Building a nanobody against a GIY-YIG domain, one substitution at a time

The target is a GIY-YIG domain-containing protein from Sphingobacterium, and the sequence shown may be only one domain of it. The binder is a nanobody of 117 residues, and both chains are numbered sequentially from their first residue.

Target sequence: MKHSVYIITDSNRAYLEVGYCTDITNRLHEIKNSATILFGKATKLSNIVYIANFQTQNEAKQRQQELQQFTRMQRERIIRMKNPNWLNLVPLTSPIETKKVVVYA

Starting nanobody: QVQLQESGGGLVQAGGSLRLSCAASGSISSSNIMGWYRQAPGKQRELVAVIYGSRSNYADSVKGRFTISRDNAKNTVYLQMDSLRPEDTAVYYCNANIVTGSADDYWGQGTQVTVSS

The starting design sits with its CDR2 against a target loop running from about L87 to P91, and its CDR3 against the strand residue N53 and the helix residue K82. In CDR2, V50 packs against L87 and L89, Y52 against I24 and V90, and N57 against L87 and P91. The side chains of R55 and N57 also hydrogen-bond to the target backbone, at P91 and N88 respectively. In CDR3, N97 hydrogen-bonds to K82, V99 rests on N53, and the backbones of T100 and N53 pair. Two framework residues help: Y37 at K82, and L47 at N83, N85 and L87. Every structure here, and every claim about binding, comes from computational prediction; nothing was measured at the bench. The starting design is the first template, and a mutant replaces it only if it is predicted to bind better.

The first mutant carries N97->E, in CDR3, and is predicted to bind far worse than the template. N97 hydrogen-bonds to the target's K82. Glutamate could in principle attract that positive charge, yet the model finds no placement it trusts, and the contacts do not explain why. The template stays.

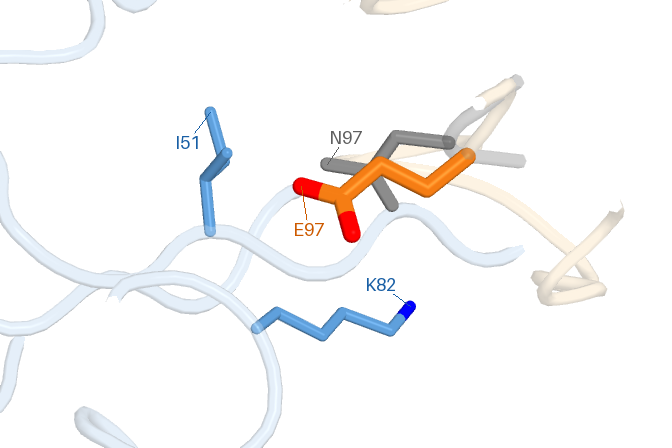
N97->E, with the old side chain in gray, the new one in orange and target residues I51 and K82 in blue, laid onto the earlier design's pose. Here and below, any dashes link polar atoms that lie close in one sampled model; some don't hold up in repeat predictions, and the text doesn't count them.

Next comes N57->V, in CDR2. The modelled interaction gets far weaker, and the template is unchanged. The asparagine side chain hydrogen-bonds to the backbone of N88 while packing on L87 and P91. Valine can still offer a nonpolar surface but cannot make that hydrogen bond, which probably matters here, since the model loses confidence in the whole complex.

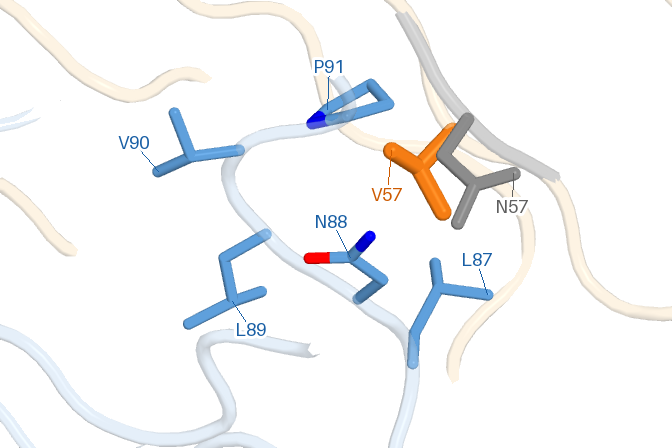
N57->V near target residues L87, N88, L89, V90 and P91, laid onto the earlier design's pose.

In CDR1, S31->W is predicted to bind far worse, so the template stays. S31 only grazes the target's K2. Tryptophan is much larger, and a likely reading is that this edge of the interface does not accommodate the bulk; no reliable arrangement emerges.

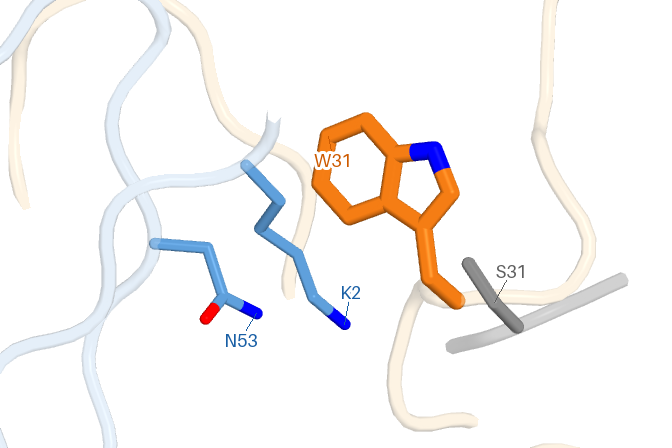
S31->W, with target residues K2 and N53.

The next mutant, R55->H in CDR2, is predicted to bind better than the template and takes its place. The arginine hydrogen-bonds to the backbone of P91 and packs on that proline. Histidine gives up the hydrogen bond but packs on both P91 and L92. A smaller, aromatic ring may simply suit this nonpolar stretch better than a long charged chain.

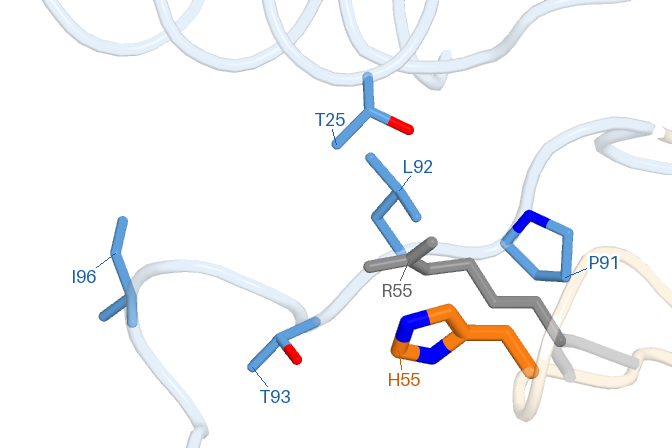
R55->H, with target residues T25, P91, L92, T93 and I96.

With H55 now in the template, Y52->E changes a neighbouring CDR2 position. This mutant is predicted to bind far worse, and the template is kept. Y52 lays its aromatic ring on I24 and V90, both hydrophobic. Glutamate brings a negative charge and no ring, a poor match for those neighbours, and the modelled complex loses its definition.

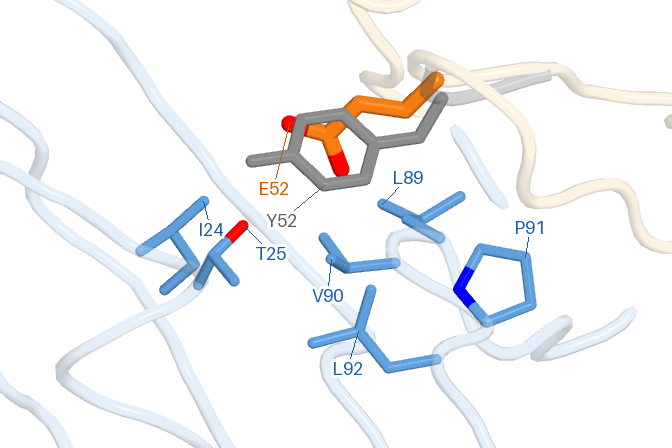
Y52->E near target residues I24, T25, L89, V90, P91 and L92, laid onto the earlier design's pose.

N57->V is then tried on the H55 template. It is predicted to bind far worse here too, and is not carried forward. N57 still hydrogen-bonds to the backbone of N88 and packs on P91, and valine again cannot supply the polar half of that pairing. The change at position 55 does not alter the result.

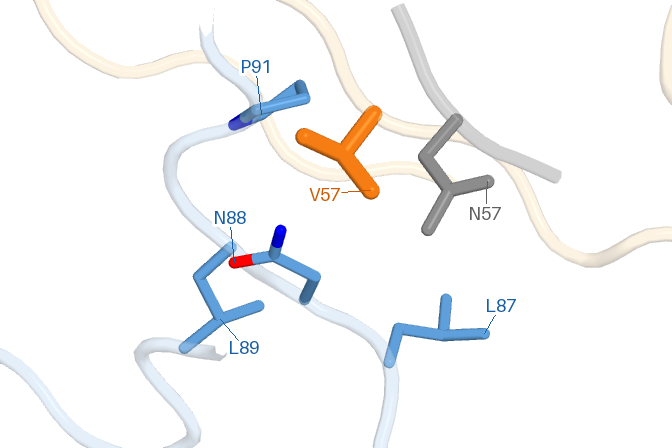
N57->V, with target residues L87, N88, L89 and P91.

A double mutant, I33->H + Y58->F, joins a CDR1 change to a CDR2 one. The modelled interaction gets far weaker, and the template stands. I33 packs on I51 of the target, while Y58 only brushes L87. Putting a polar histidine against an isoleucine is a plausible source of trouble, but the two substitutions were not separated, so neither can be blamed with certainty.

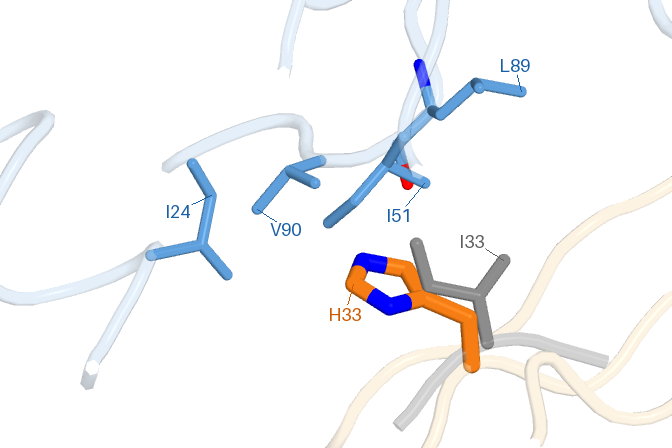
I33->H, with target residues I24, I51, L89 and V90.

N32->Y, in CDR1, is predicted to bind far worse, leaving the template as it was. N32 has only a light contact with K2. The tyrosine is considerably larger, and crowding is a reasonable guess, although so slight a starting contact does not really account for so large a loss.

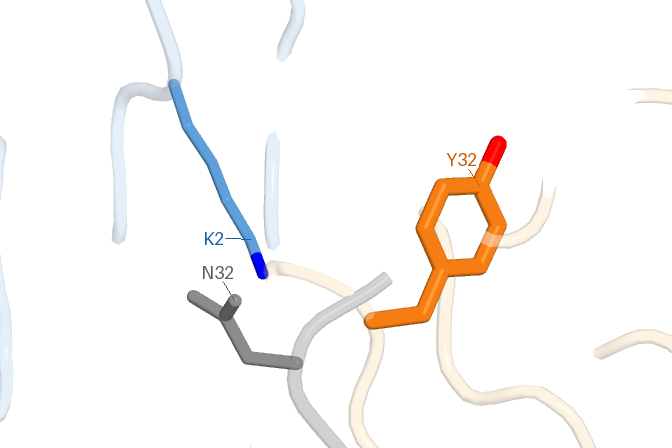
N32->Y, with target residue K2.

At the same position, N32->Q is predicted to bind worse, though not as drastically, and the template remains. Glutamine keeps the amide and adds a little length, yet its light touch on K2 disappears. Losing so small a contact is at best a partial explanation.

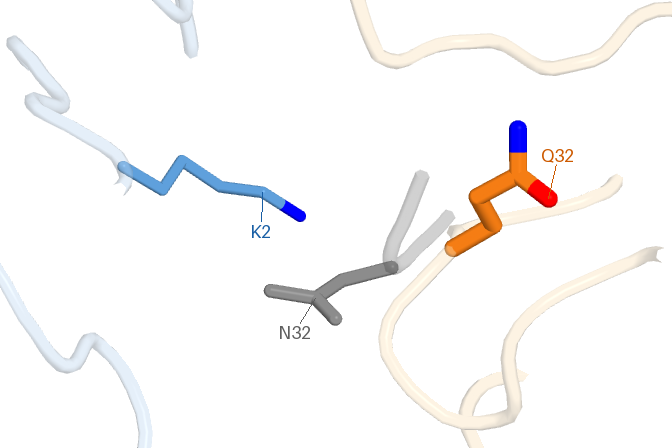
N32->Q, with target residue K2.

I33->F + T100->V pairs a CDR1 substitution with one in CDR3, and the mutant is predicted to bind worse than the template, which stays. On paper the contacts grow: F33 packs on I51, L89 and V90 where I33 reaches only I51, and V100 packs on Y50 and K82 where T100 makes only light contacts. The contacts therefore do not explain the loss, and the pair cannot be untangled.

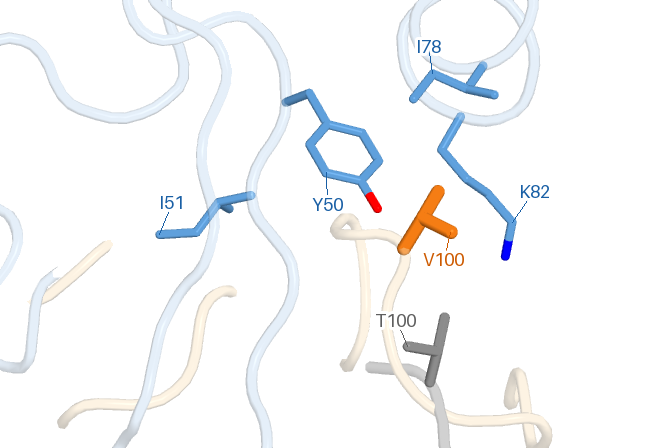
T100->V, with target residues Y50, I51, I78 and K82, and the old binder laid onto the new pose.

In the middle of CDR3, V99->F is predicted to bind far worse, and the template is retained. V99 lightly touches I51, N53 and K82. Phenylalanine is nonpolar too, so its size is the likelier problem; the model cannot settle the complex around it.

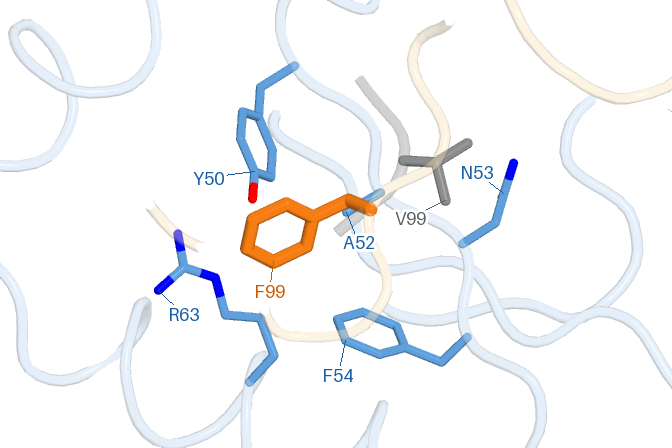
V99->F, with target residues Y50, A52, N53, F54 and R63.

The next mutant combines I33->V in CDR1 with S56->K in CDR2. It is predicted to bind worse, and the template does not change. The shorter valine only skims I51, where isoleucine packs properly, and K56 touches P91 as lightly as S56 did. The weakened contact at 33 fits the result, but S56->K was never tested alone.

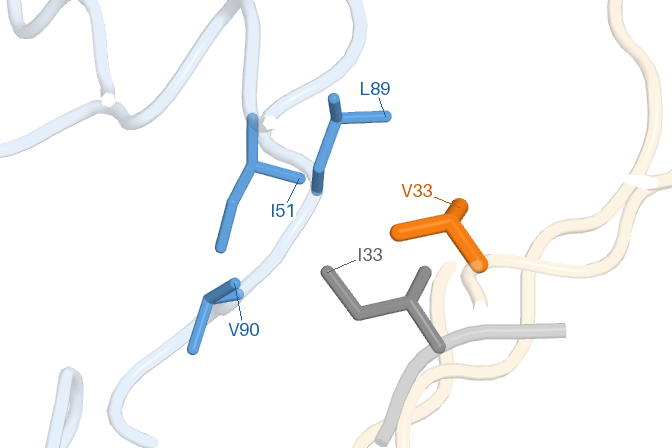
I33->V, with target residues I51, L89 and V90.

N32->G + G101->V joins CDR1 and CDR3, and its modelled interaction gets weaker, so the template holds. G32 loses the faint contact with K2, while V101 gains packing on F54. That extra hydrophobic contact does not rescue the mutant, and the contacts do not show which substitution costs more.

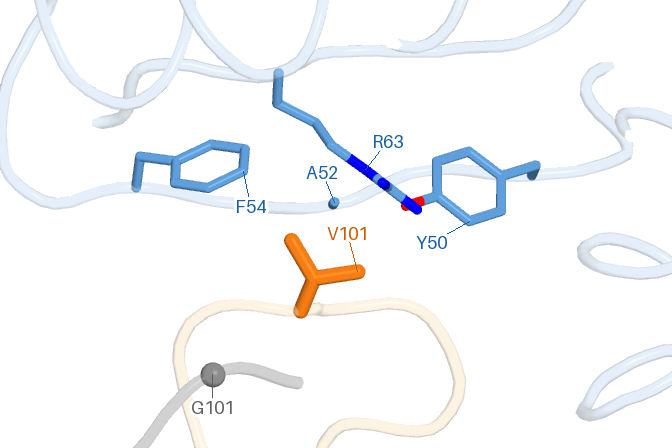
G101->V, with target residues Y50, A52, F54 and R63, and the old binder laid onto the new pose.

Two CDR2 positions change together in Y52->K + N57->D. The mutant is predicted to bind far worse, and the template is kept. Lysine puts a charge where the tyrosine ring packs on I24 and V90, and aspartate replaces the asparagine that bonds to the backbone of N88. The charge facing hydrophobic residues is a sensible suspect, but the separate costs are unknown.

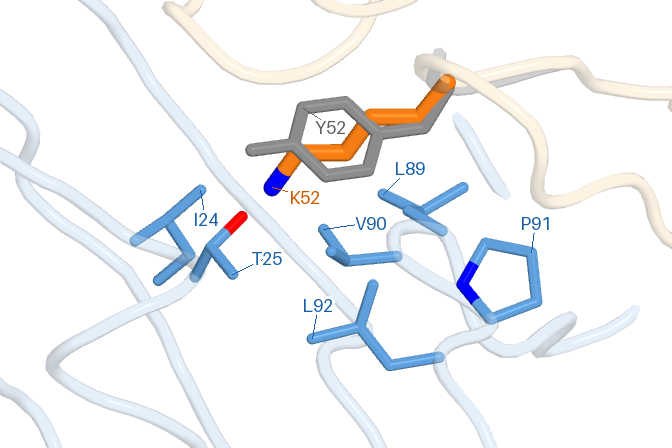
Y52->K near target residues I24, T25, L89, V90, P91 and L92, laid onto the earlier design's pose.

V99->L, in CDR3, is predicted to bind worse than the template, which carries on. L99 packs on N53, and W107 of the binder picks up packing on K82, so the listed contacts improve while the prediction declines. Leucine is a little larger than valine, and limited room here may be the reason.

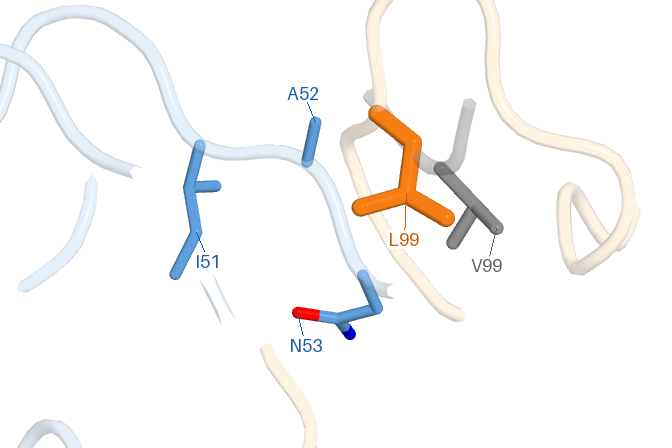
V99->L, with target residues I51, A52 and N53.

V99->A is predicted to bind better, and this mutant becomes the new template. In place of valine's light touches, A99 packs on I51 and its backbone pairs with that of N53, while the neighbouring T100 gains a hydrogen bond to K82. The small side chain may let CDR3 lie closer to the strand.

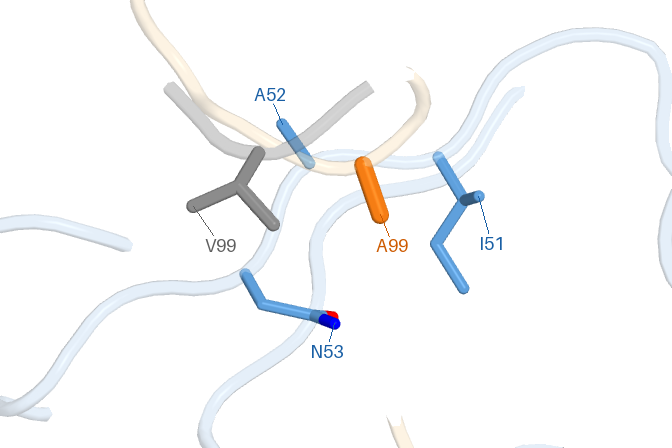
V99->A, with target residues I51, A52 and N53.

On the template with H55 and A99, G101->R in CDR3 is predicted to bind worse, so G101 stays. The glycine lightly touches A52, N53 and F54. The arginine packs on F54 and forms a salt bridge with E66, but it also lies near the target's R63, and that repulsion between like charges may offset the gain. H55 adds packing on T93, which does not tip the balance.

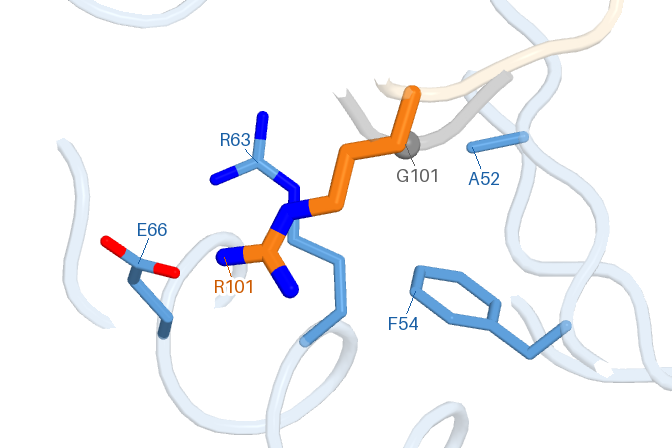
G101->R, with target residues A52, F54, R63 and E66.

T100->I + A103->S, both in CDR3, is predicted to bind worse, and the template persists. T100 makes two hydrogen bonds to K82, one of them through its backbone; isoleucine keeps only the backbone one. N97 also loses its backbone hydrogen bond to K82, while I33 gains packing on L89. Losing polar contacts at K82 fits the decline, though A103->S, at a position with no steady contact, was not isolated.

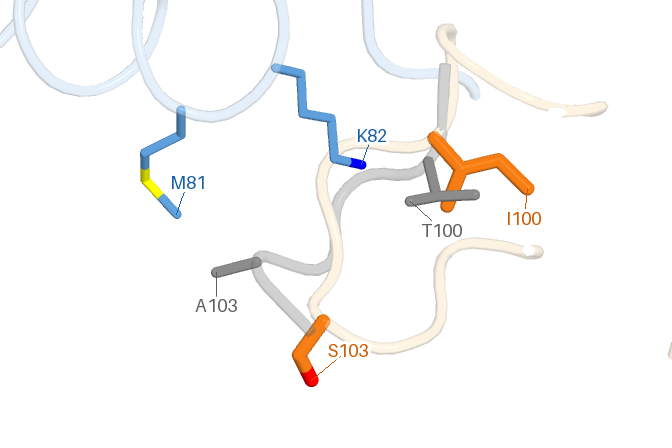
T100->I + A103->S, with target residues M81 and K82.

G101->R + A103->G, again in CDR3, is predicted to bind better, and the double mutant becomes the template. The binder shifts on the target. R101 now packs on E59, an opposite charge, and G103 lightly touches A52, N53 and F54. Y52 gains a hydrogen bond to T25 and packing on P91 and L92, while contacts from S31 to K2, V50 to L87 and N97 to K82 are lost. G101->R alone was predicted to be worse, so the gain belongs to the combination; A103->G alone is untested.

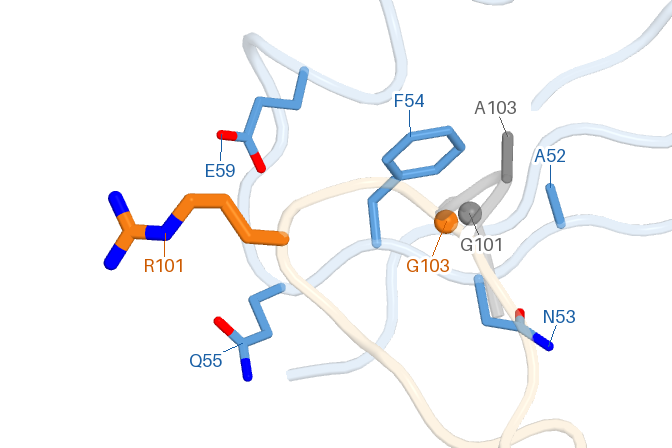
G101->R + A103->G, with target residues A52, N53, F54, Q55 and E59, and the old binder laid onto the new pose.

This last mutant is the best design of the run, carrying R55->H, V99->A, G101->R and A103->G. It is predicted to bind far better than the starting nanobody, with a confidently modelled interface.

Final nanobody: QVQLQESGGGLVQAGGSLRLSCAASGSISSSNIMGWYRQAPGKQRELVAVIYGSHSNYADSVKGRFTISRDNAKNTVYLQMDSLRPEDTAVYYCNANIATRSGDDYWGQGTQVTVSS

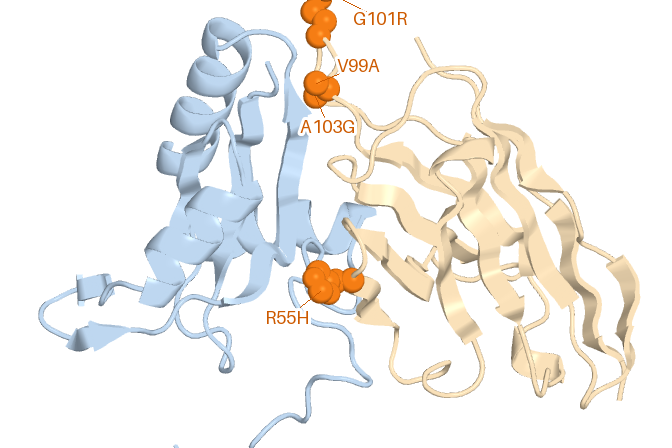
The whole final complex, with the target in pale blue, the binder in pale orange and the side chains that differ from the start as orange spheres.

What this target wants, as far as the predictions go, is a CDR2 that fits the loop from L87 to T93 and a CDR3 that lies close to the strand from I51 to F54. At position 52 they favor an aromatic tyrosine against I24, V90, P91 and L92; both charged replacements fared far worse, though lysine came with a second change. At 57 they favor asparagine, whose side chain bonds to the backbone of N88: valine failed in two templates, and aspartate only in company. At 55, histidine is preferred to arginine, over P91, L92 and T93.

In CDR3, position 99 calls for a small side chain: alanine is favored over valine, leucine is worse and phenylalanine far worse. N97 is best kept, since glutamate is heavily penalized despite the nearby K82, which D105 meets with a salt bridge in the final model. T100 also looks worth keeping, although both its replacements were tested alongside other changes. Arginine at 101 is favored only together with glycine at 103.

In CDR1, the predictions favor leaving I33 against I51, with the caution that every change there was paired. They also advise against bulk at S31 and N32, and even modest changes at N32 brought no gain. More broadly, a substitution that adds contacts is not necessarily predicted to bind better, so the fit of the whole loop deserves as much attention as any single new contact.